Designing a minibinder against Spiroplasma dihydrofolate reductase

The target is dihydrofolate reductase from Spiroplasma: MIYLIWAMTKAGVIANNQTLPWNIKEEMKYFQSLTQSKTILMGSKTLLSIGKPLNNRHNIVITSDPKKYQNFASEYCIITSDLTNIIKTYTKNPNNELWVIGGANIYQQTFLSADYLYVSIIKEDYPGNLKFPITDFSDFKEIKKTEYQEFTAYVYQRKE

The starting design is a 66-residue minibinder: GFDSFFDRVMERVPGATPEFRERFRKVLAPSYDILLEDAGGDEDSEEMMEAALALAHNYRYVAENQ

Structure prediction before any mutation:
Amino acid sequence: MIYLIWAMTKAGVIANNQTLPWNIKEEMKYFQSLTQSKTILMGSKTLLSIGKPLNNRHNIVITSDPKKYQNFASEYCIITSDLTNIIKTYTKNPNNELWVIGGANIYQQTFLSADYLYVSIIKEDYPGNLKFPITDFSDFKEIKKTEYQEFTAYVYQRKE
Amino acid sequence: GFDSFFDRVMERVPGATPEFRERFRKVLAPSYDILLEDAGGDEDSEEMMEAALALAHNYRYVAENQ
């Protein structure tokens, strides 16, 4: 099963100059609670923006040049160029979860394979120069909505 | 070099404690050569400094909650 997880403003902003525009501790804890002990997938730009693989998770980093990033490789971090094979491994496998954590290019390449979308809508309007790359969610239905003080957490499931 | 670059980055990070400085050094070091290559080998470029400052910003908030 393939999950996309992200947070954005109502205007779709996900970043500003490689930084997260907001600091919402409860949203970060929500993200951690969902991804802890899971396998996460990210692009190399996302890896560089956080500076290290995330602790207590299996990390997969997609890059066209795995040699450039091999200093991050470990028992808990795989560096690969083969996104297609990763998607194939997790598609139609209910016992294995792949949580896609960004960036925009990786969300774009994985969206058609996603079974679930975990979207935090930040209530405050933060400015930024990068927006989430998909605007058409008509293939998904809302299955859960949870209100938090500074964001609303939505869960969407792909329609059959 | 890395040491002088790291010191310049830390001068621009607001509220950096000695503990943050020690932890962030370990985070920036593995990325240094990649950031330098992406900046065309120019350690003094604004591009390289902006990338390092963005990393410090993201690391502080992500690491505190992970």

The binder meets the site mainly through two helices. Helix 2 lies against target Leu48, Gly51, Lys68, Tyr69, Asn71 and Phe72. Helix 3 runs along the target loop from Gln18 to Asn23 and reaches target Met28 and Ser49 to Gly51, while the binder's last residue touches target Gln32 and Arg57.

All structures and effects on binding here are computed from predictions of the interface, not measured. Each candidate carries one edit and is compared with its parent, the best design so far.

1. Problem: What happens when N58Q lengthens an amide side chain in binder helix 3? Solution: The candidate ranks far worse, and the parent stays. Binder Asn58 hydrogen-bonds to the backbone of target Gln18, Leu20 and Ser49, whereas the glutamine version cannot be placed reliably on the target. Backbone partners have little freedom to adjust, so an extra methylene probably spoils a close fit.

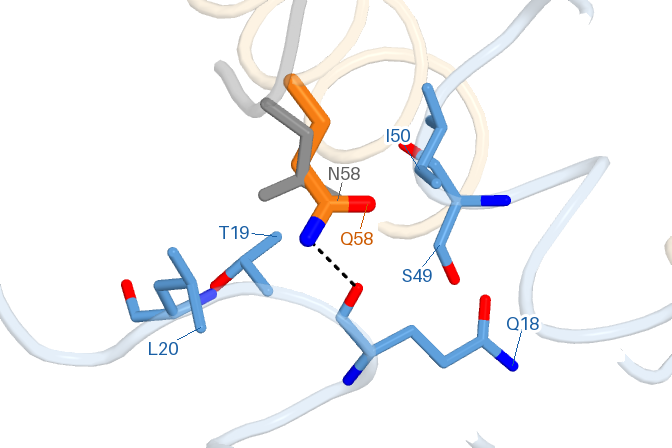
N58Q is shown with the old side chain gray, the new one orange, and target residues including Gln18, Leu20 and Ser49 blue. In every panel, a dashed line is a polar contact in that particular model; the description keeps to bonds found in a majority of the models.

2. Problem: How does P30R, trading proline for arginine in helix 2, fare? Solution: Computed binding goes up sharply, and this becomes the parent. Binder Arg30 keeps proline's backbone hydrogen bond to target Asn71 and its contact with target Phe72, and adds a hydrogen bond to the Asn71 backbone. The gain could come from that bond or from removing proline, which tends to strain a helix.

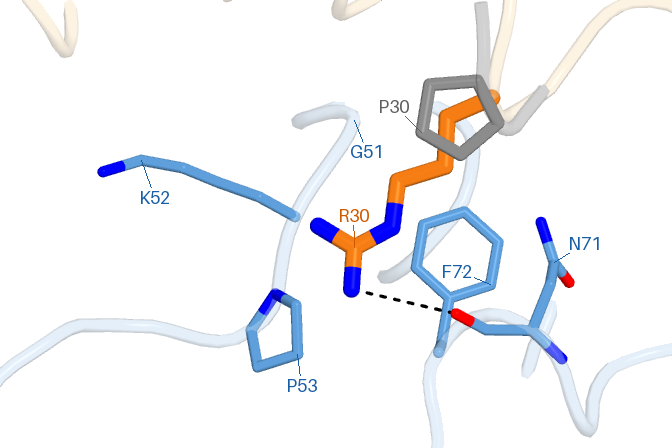
P30R is shown beside target Asn71 and Phe72.

3. Problem: Does it matter if Q66L makes the binder's terminal loop residue hydrophobic? Solution: The ranking hardly moves, so the edit is left behind. In this parent, binder Gln66 touches target Met28 and hydrogen-bonds to target Arg57. Leucine gives up the bond and rests against target Met28 and Phe31, plausibly an even exchange of polar for nonpolar contact.

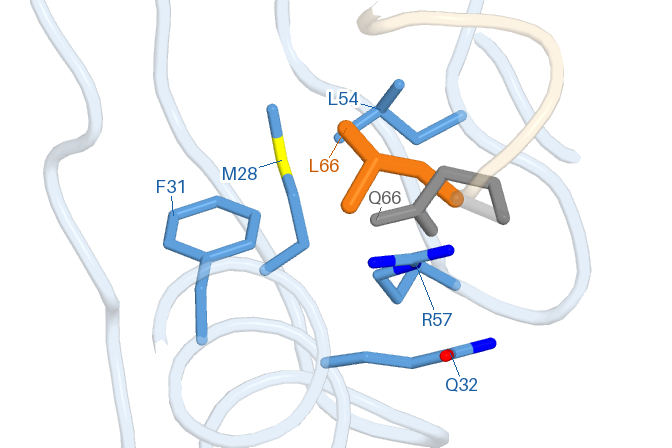
Q66L appears with target Met28, Phe31 and Arg57.

4. Problem: What follows when A54G removes a methyl group from helix 3? Solution: Computed binding is about the same, and alanine stays. Binder Ala54 sits against target Gln18. Glycine only grazes target Thr19, which binder Asn58 now also contacts. Either the methyl contributes little or the new contact offsets its loss.

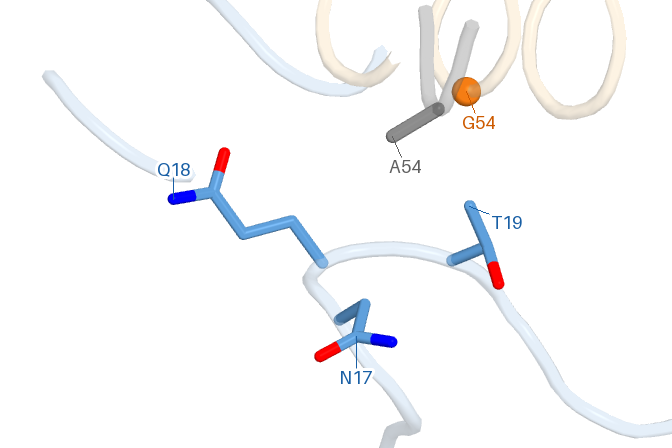
A54G is drawn near target Gln18 and Thr19.

5. Problem: How does the calculation treat S31H, which puts an imidazole ring into helix 2? Solution: It strongly disfavors the edit, which is dropped. Binder Ser31 just brushes target Leu48, Gly51 and Phe72, and histidine yields no dependable model of the complex. Light contact need not mean spare room: the gap may suit only a small residue.

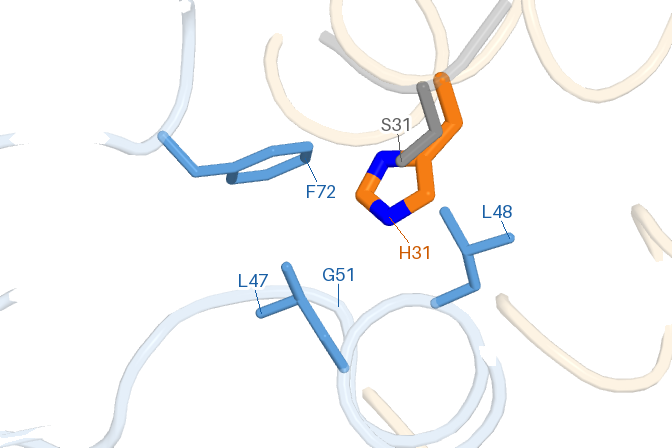
S31H is shown among target Leu48, Gly51 and Phe72.

6. Problem: What does a hydroxyl added to helix 3 by A54S do? Solution: The candidate ranks better and becomes the parent. Binder Ser54 retains alanine's contact with target Gln18 and gains a hydrogen bond to target Thr19. A small polar group seems well matched to this polar stretch of loop, adding a bond with little bulk.

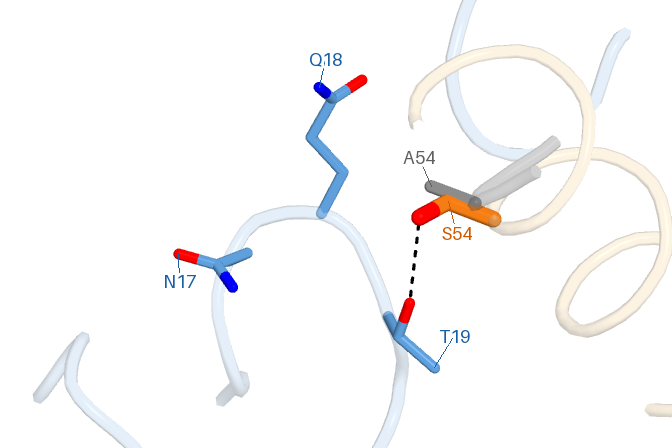
A54S appears next to target Gln18 and Thr19.

7. Problem: Where does Y59F, removing a tyrosine hydroxyl in helix 3, leave the design? Solution: It ranks worse, so tyrosine is kept. Either ring lies against target Lys52, but binder Tyr61 loses the contacts it has in the parent with target Leu20 and Ile24, including a hydrogen bond to the Ile24 backbone. The edit may shift how the helix sits, so that the cost appears at another residue.

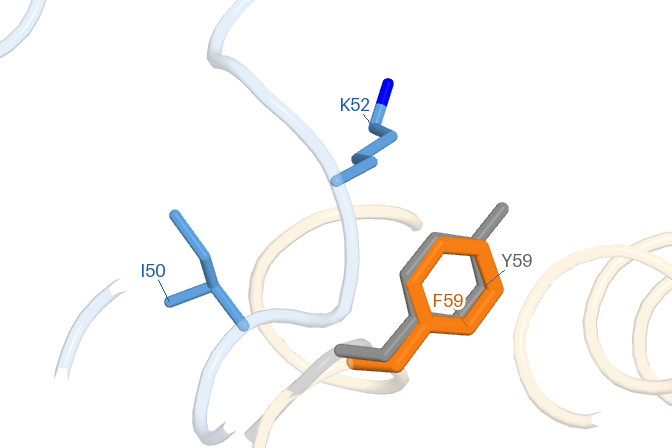
Y59F is drawn with target Ile50 and Lys52.

8. Problem: What is the effect of S54P, placing proline in helix 3? Solution: Computed binding goes down, and serine remains. Binder Pro54 touches target Gln18 and Thr19 but lacks serine's hydrogen bond, and binder Tyr61 loses its packing against target Ile24. The missing hydroxyl and proline's constrained backbone could both contribute.

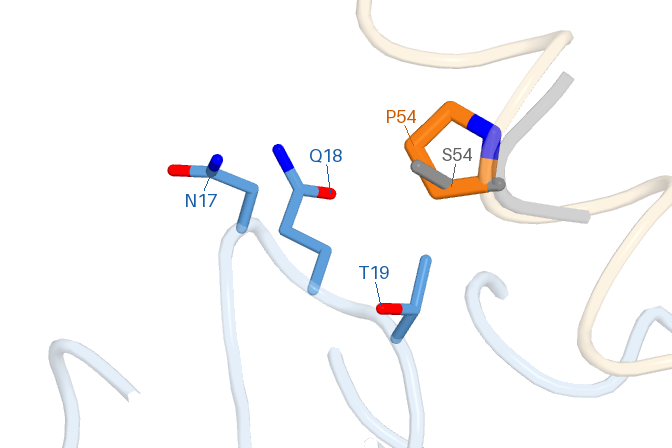
S54P is shown alongside target Gln18 and Thr19.

9. Problem: How does A63V, a larger, branched side chain late in helix 3, compare? Solution: The calculation favors it, making it the new parent. Binder Ala63 scarcely reaches target Lys52, while valine nestles against both target Ile50 and Lys52. Its added carbons probably fill space beside the isoleucine and the nonpolar stem of the lysine.

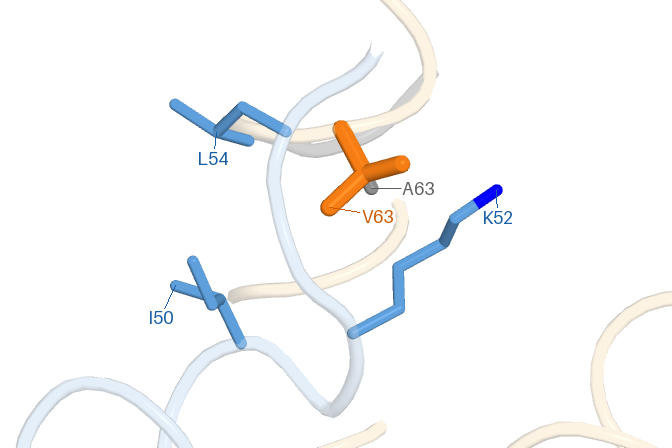
A63V appears with target Ile50, Lys52 and Leu54.

10. Problem: What comes of Y61F, which keeps an aromatic ring in helix 3 but deletes its hydroxyl? Solution: This candidate ranks worse and is set aside. Binder Tyr61 contacts target Leu20, Trp22, Asn23, Ile24 and Met28, and hydrogen-bonds to the Ile24 backbone. Phenylalanine keeps only Asn23. New contacts from binder Val62 to target Leu20 and from binder Gln66 to target Gln32 do not compensate, suggesting that the hydroxyl anchors the ring in a valuable position.

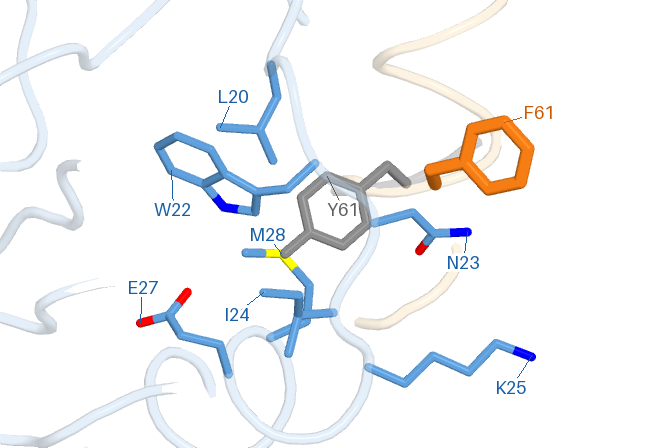
Y61F is drawn among target Leu20, Trp22, Asn23, Ile24 and Met28.

11. Problem: What changes when R30T puts a short, neutral residue in helix 2? Solution: Computed binding holds roughly level, and arginine stays. Binder Thr30 still touches target Asn71 and Phe72 but lacks arginine's hydrogen bonds, while binder Gln66 gains packing against target Arg57. Since those bonds appear dispensable, the earlier gain from P30R may owe more to losing proline than to acquiring arginine.

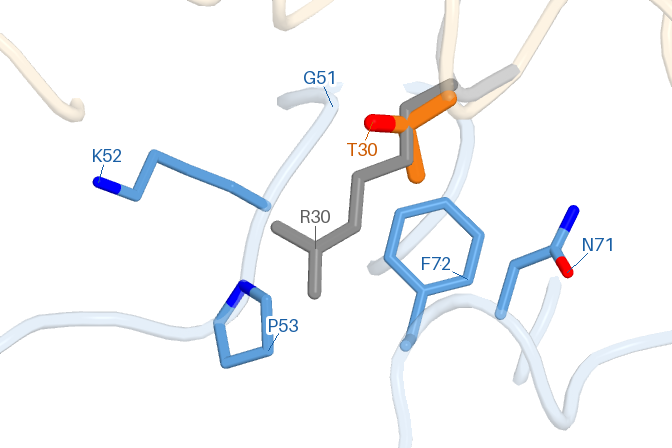
R30T is shown near target Asn71 and Phe72.

12. Problem: How does I34E, bringing a negative charge into helix 2, turn out? Solution: It is disfavored and not carried forward. Binder Ile34 lies against target Leu48, Lys68 and Tyr69, and glutamate loses Tyr69. The salt bridge to Lys68 passes from binder Asp38 to binder Glu37. Binder Arg30 also loses its bond to the target Asn71 backbone, and binder Tyr59 its contact with target Lys52. Despite the nearby lysine, this patch appears to prefer a hydrophobic partner.

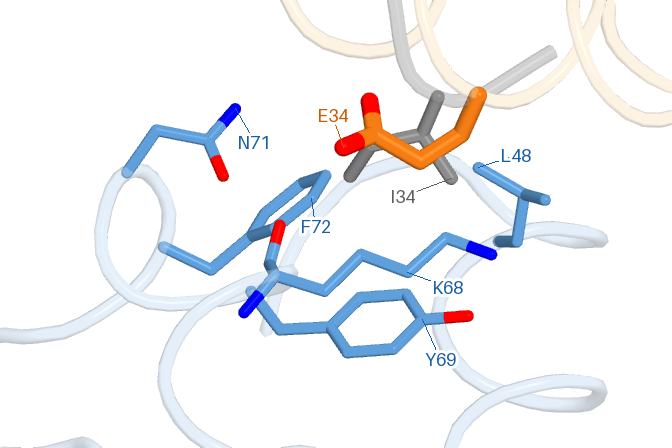
I34E appears beside target Leu48, Lys68 and Tyr69.

13. Problem: What if N58Y replaces the helix 3 amide with an aromatic ring? Solution: Computed binding goes down steeply, so asparagine is retained. Binder Asn58 bonds to the backbone of target Gln18, Leu20 and Ser49 and touches target Ile50. With tyrosine, the prediction settles on no trustworthy arrangement. Taken with N58Q, this suggests a space too tight for longer side chains, even ones able to hydrogen-bond.

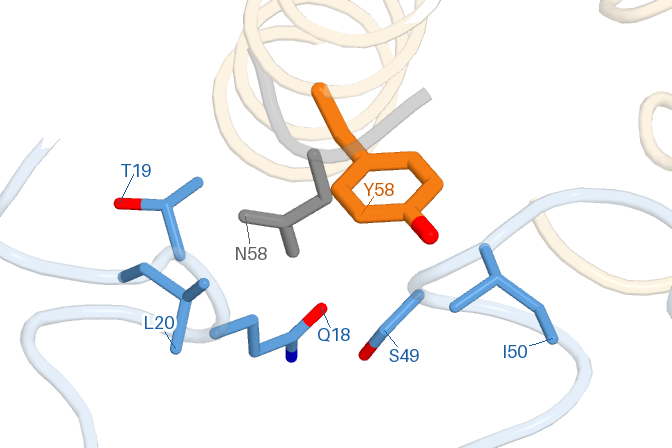
N58Y is drawn with target Gln18, Leu20, Ser49 and Ile50.

14. Problem: How does the design respond to V27F, a bigger hydrophobic residue in helix 2? Solution: It ranks far worse, and valine stays. Binder Val27 rests on target Gly51, while the phenylalanine version has no reliable placement. Packing against glycine means sitting close to the target backbone, which probably leaves no room for a ring.

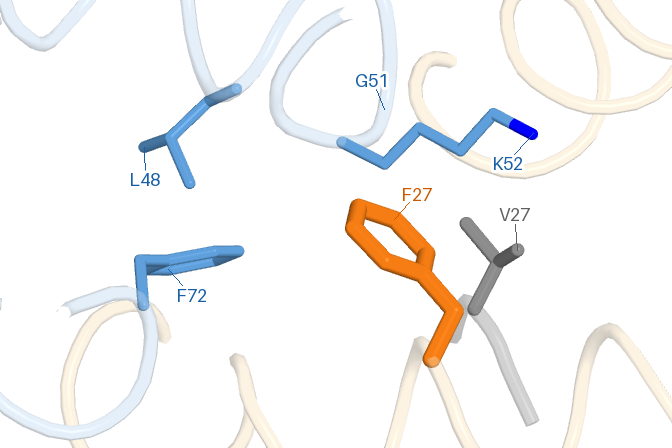
V27F is shown with target Leu48, Gly51 and Phe72.

15. Problem: What results from H57Q, exchanging imidazole for an amide in helix 3? Solution: The two designs rank about equally, and the parent is unchanged. Binder His57 and Gln57 each contact target Thr19 and hydrogen-bond to the backbone of target Leu20. The polar group's reach seems to matter more than the ring.

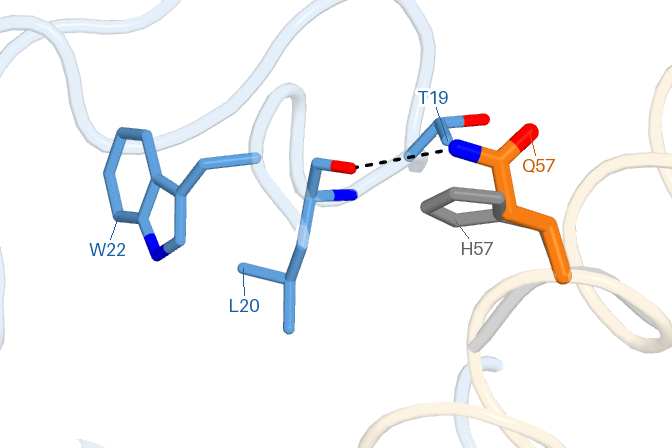
H57Q appears near target Thr19, Leu20 and Trp22.

16. Problem: Where does Y61I, with a branched aliphatic residue in helix 3, rank? Solution: It ranks worse than the parent, which is kept. Binder Ile61 touches target Leu20 and Asn23 but loses tyrosine's contacts with target Trp22, Ile24 and Met28, along with the hydrogen bond. Hydrophobic character alone apparently cannot replace tyrosine's length and polar tip.

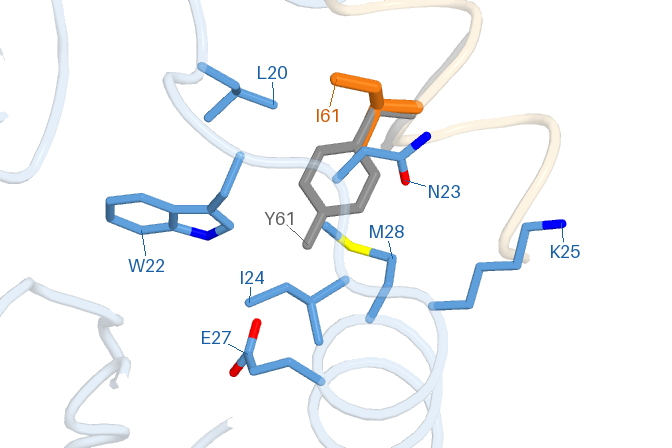
Y61I is drawn beside target Leu20, Trp22, Asn23, Ile24 and Met28.

17. Problem: And what of Y61N, a short polar residue at the same position? Solution: The calculation disfavors it heavily, and tyrosine stays. Binder Asn61 retains only target Asn23. Binder Ser54 loses its bond to target Thr19, and binder Tyr59 parts from target Lys52. Added packing from binder Asn58 to target Thr19 and Ser49, and from binder Val62 to target Leu20, does not rescue it. Asparagine probably supplies neither the reach nor the nonpolar surface needed.

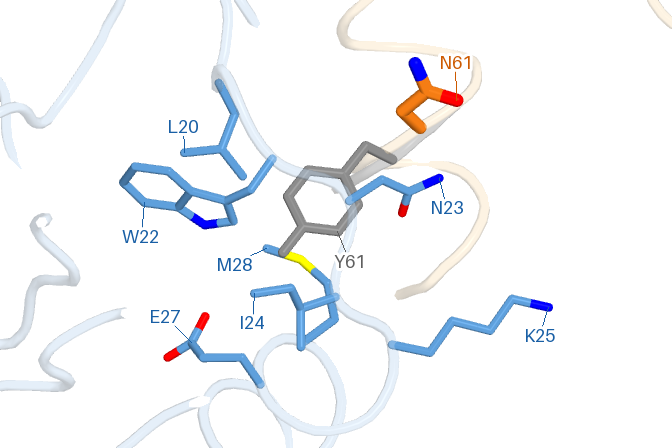
Y61N is shown with target Leu20, Asn23, Ile24 and Met28.

18. Problem: How does Y59F fare now that helix 3 also carries Val63? Solution: Computed binding again goes down, and the edit is dropped. Binder Tyr59 lies against target Lys52, whereas phenylalanine only skims target Ile50 and Lys52, although binder Asn58 gains packing against target Ser49. The hydroxyl is favored in both parents, yet it has no modelled hydrogen bond to the target, so the contacts do not fully explain why.

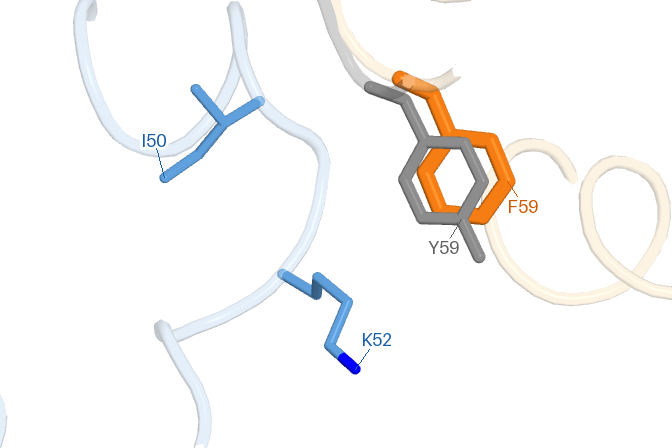
Y59F appears next to target Ile50 and Lys52.

The best design is candidate 9, which combines P30R, A54S and A63V: GFDSFFDRVMERVPGATPEFRERFRKVLARSYDILLEDAGGDEDSEEMMEAALSLAHNYRYVVENQ

It ranks far better than the start, and its interface is predicted with confidence.

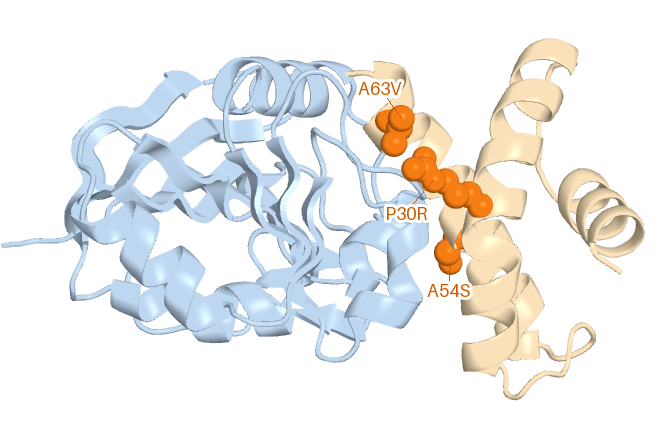
The final complex is shown with the target pale blue, the binder pale orange, and side chains that differ from the start as orange spheres.

Against this target, the predictions favor a helix 3 built around binder Asn58 and Tyr61. The short amide bonds to the backbone of target Gln18, Leu20 and Ser49, while the tyrosine pairs broad packing with a bond to the target Ile24 backbone. Around them, they favor a small hydroxyl at binder position 54 for target Thr19, histidine or glutamine at 57, tyrosine at 59, and valine at 63 against target Ile50 and Lys52.

On binder helix 2, they favor compact residues at 27 and 31, arginine or threonine at 30, and hydrophobic Ile34, with Asp38 nearby pairing with target Lys68. The binder's terminal position accepts glutamine or leucine. The predictions argue against added bulk at binder positions 27, 31 and 58, proline at 30 or 54, glutamate at 34, and giving up the tyrosine at either 59 or 61.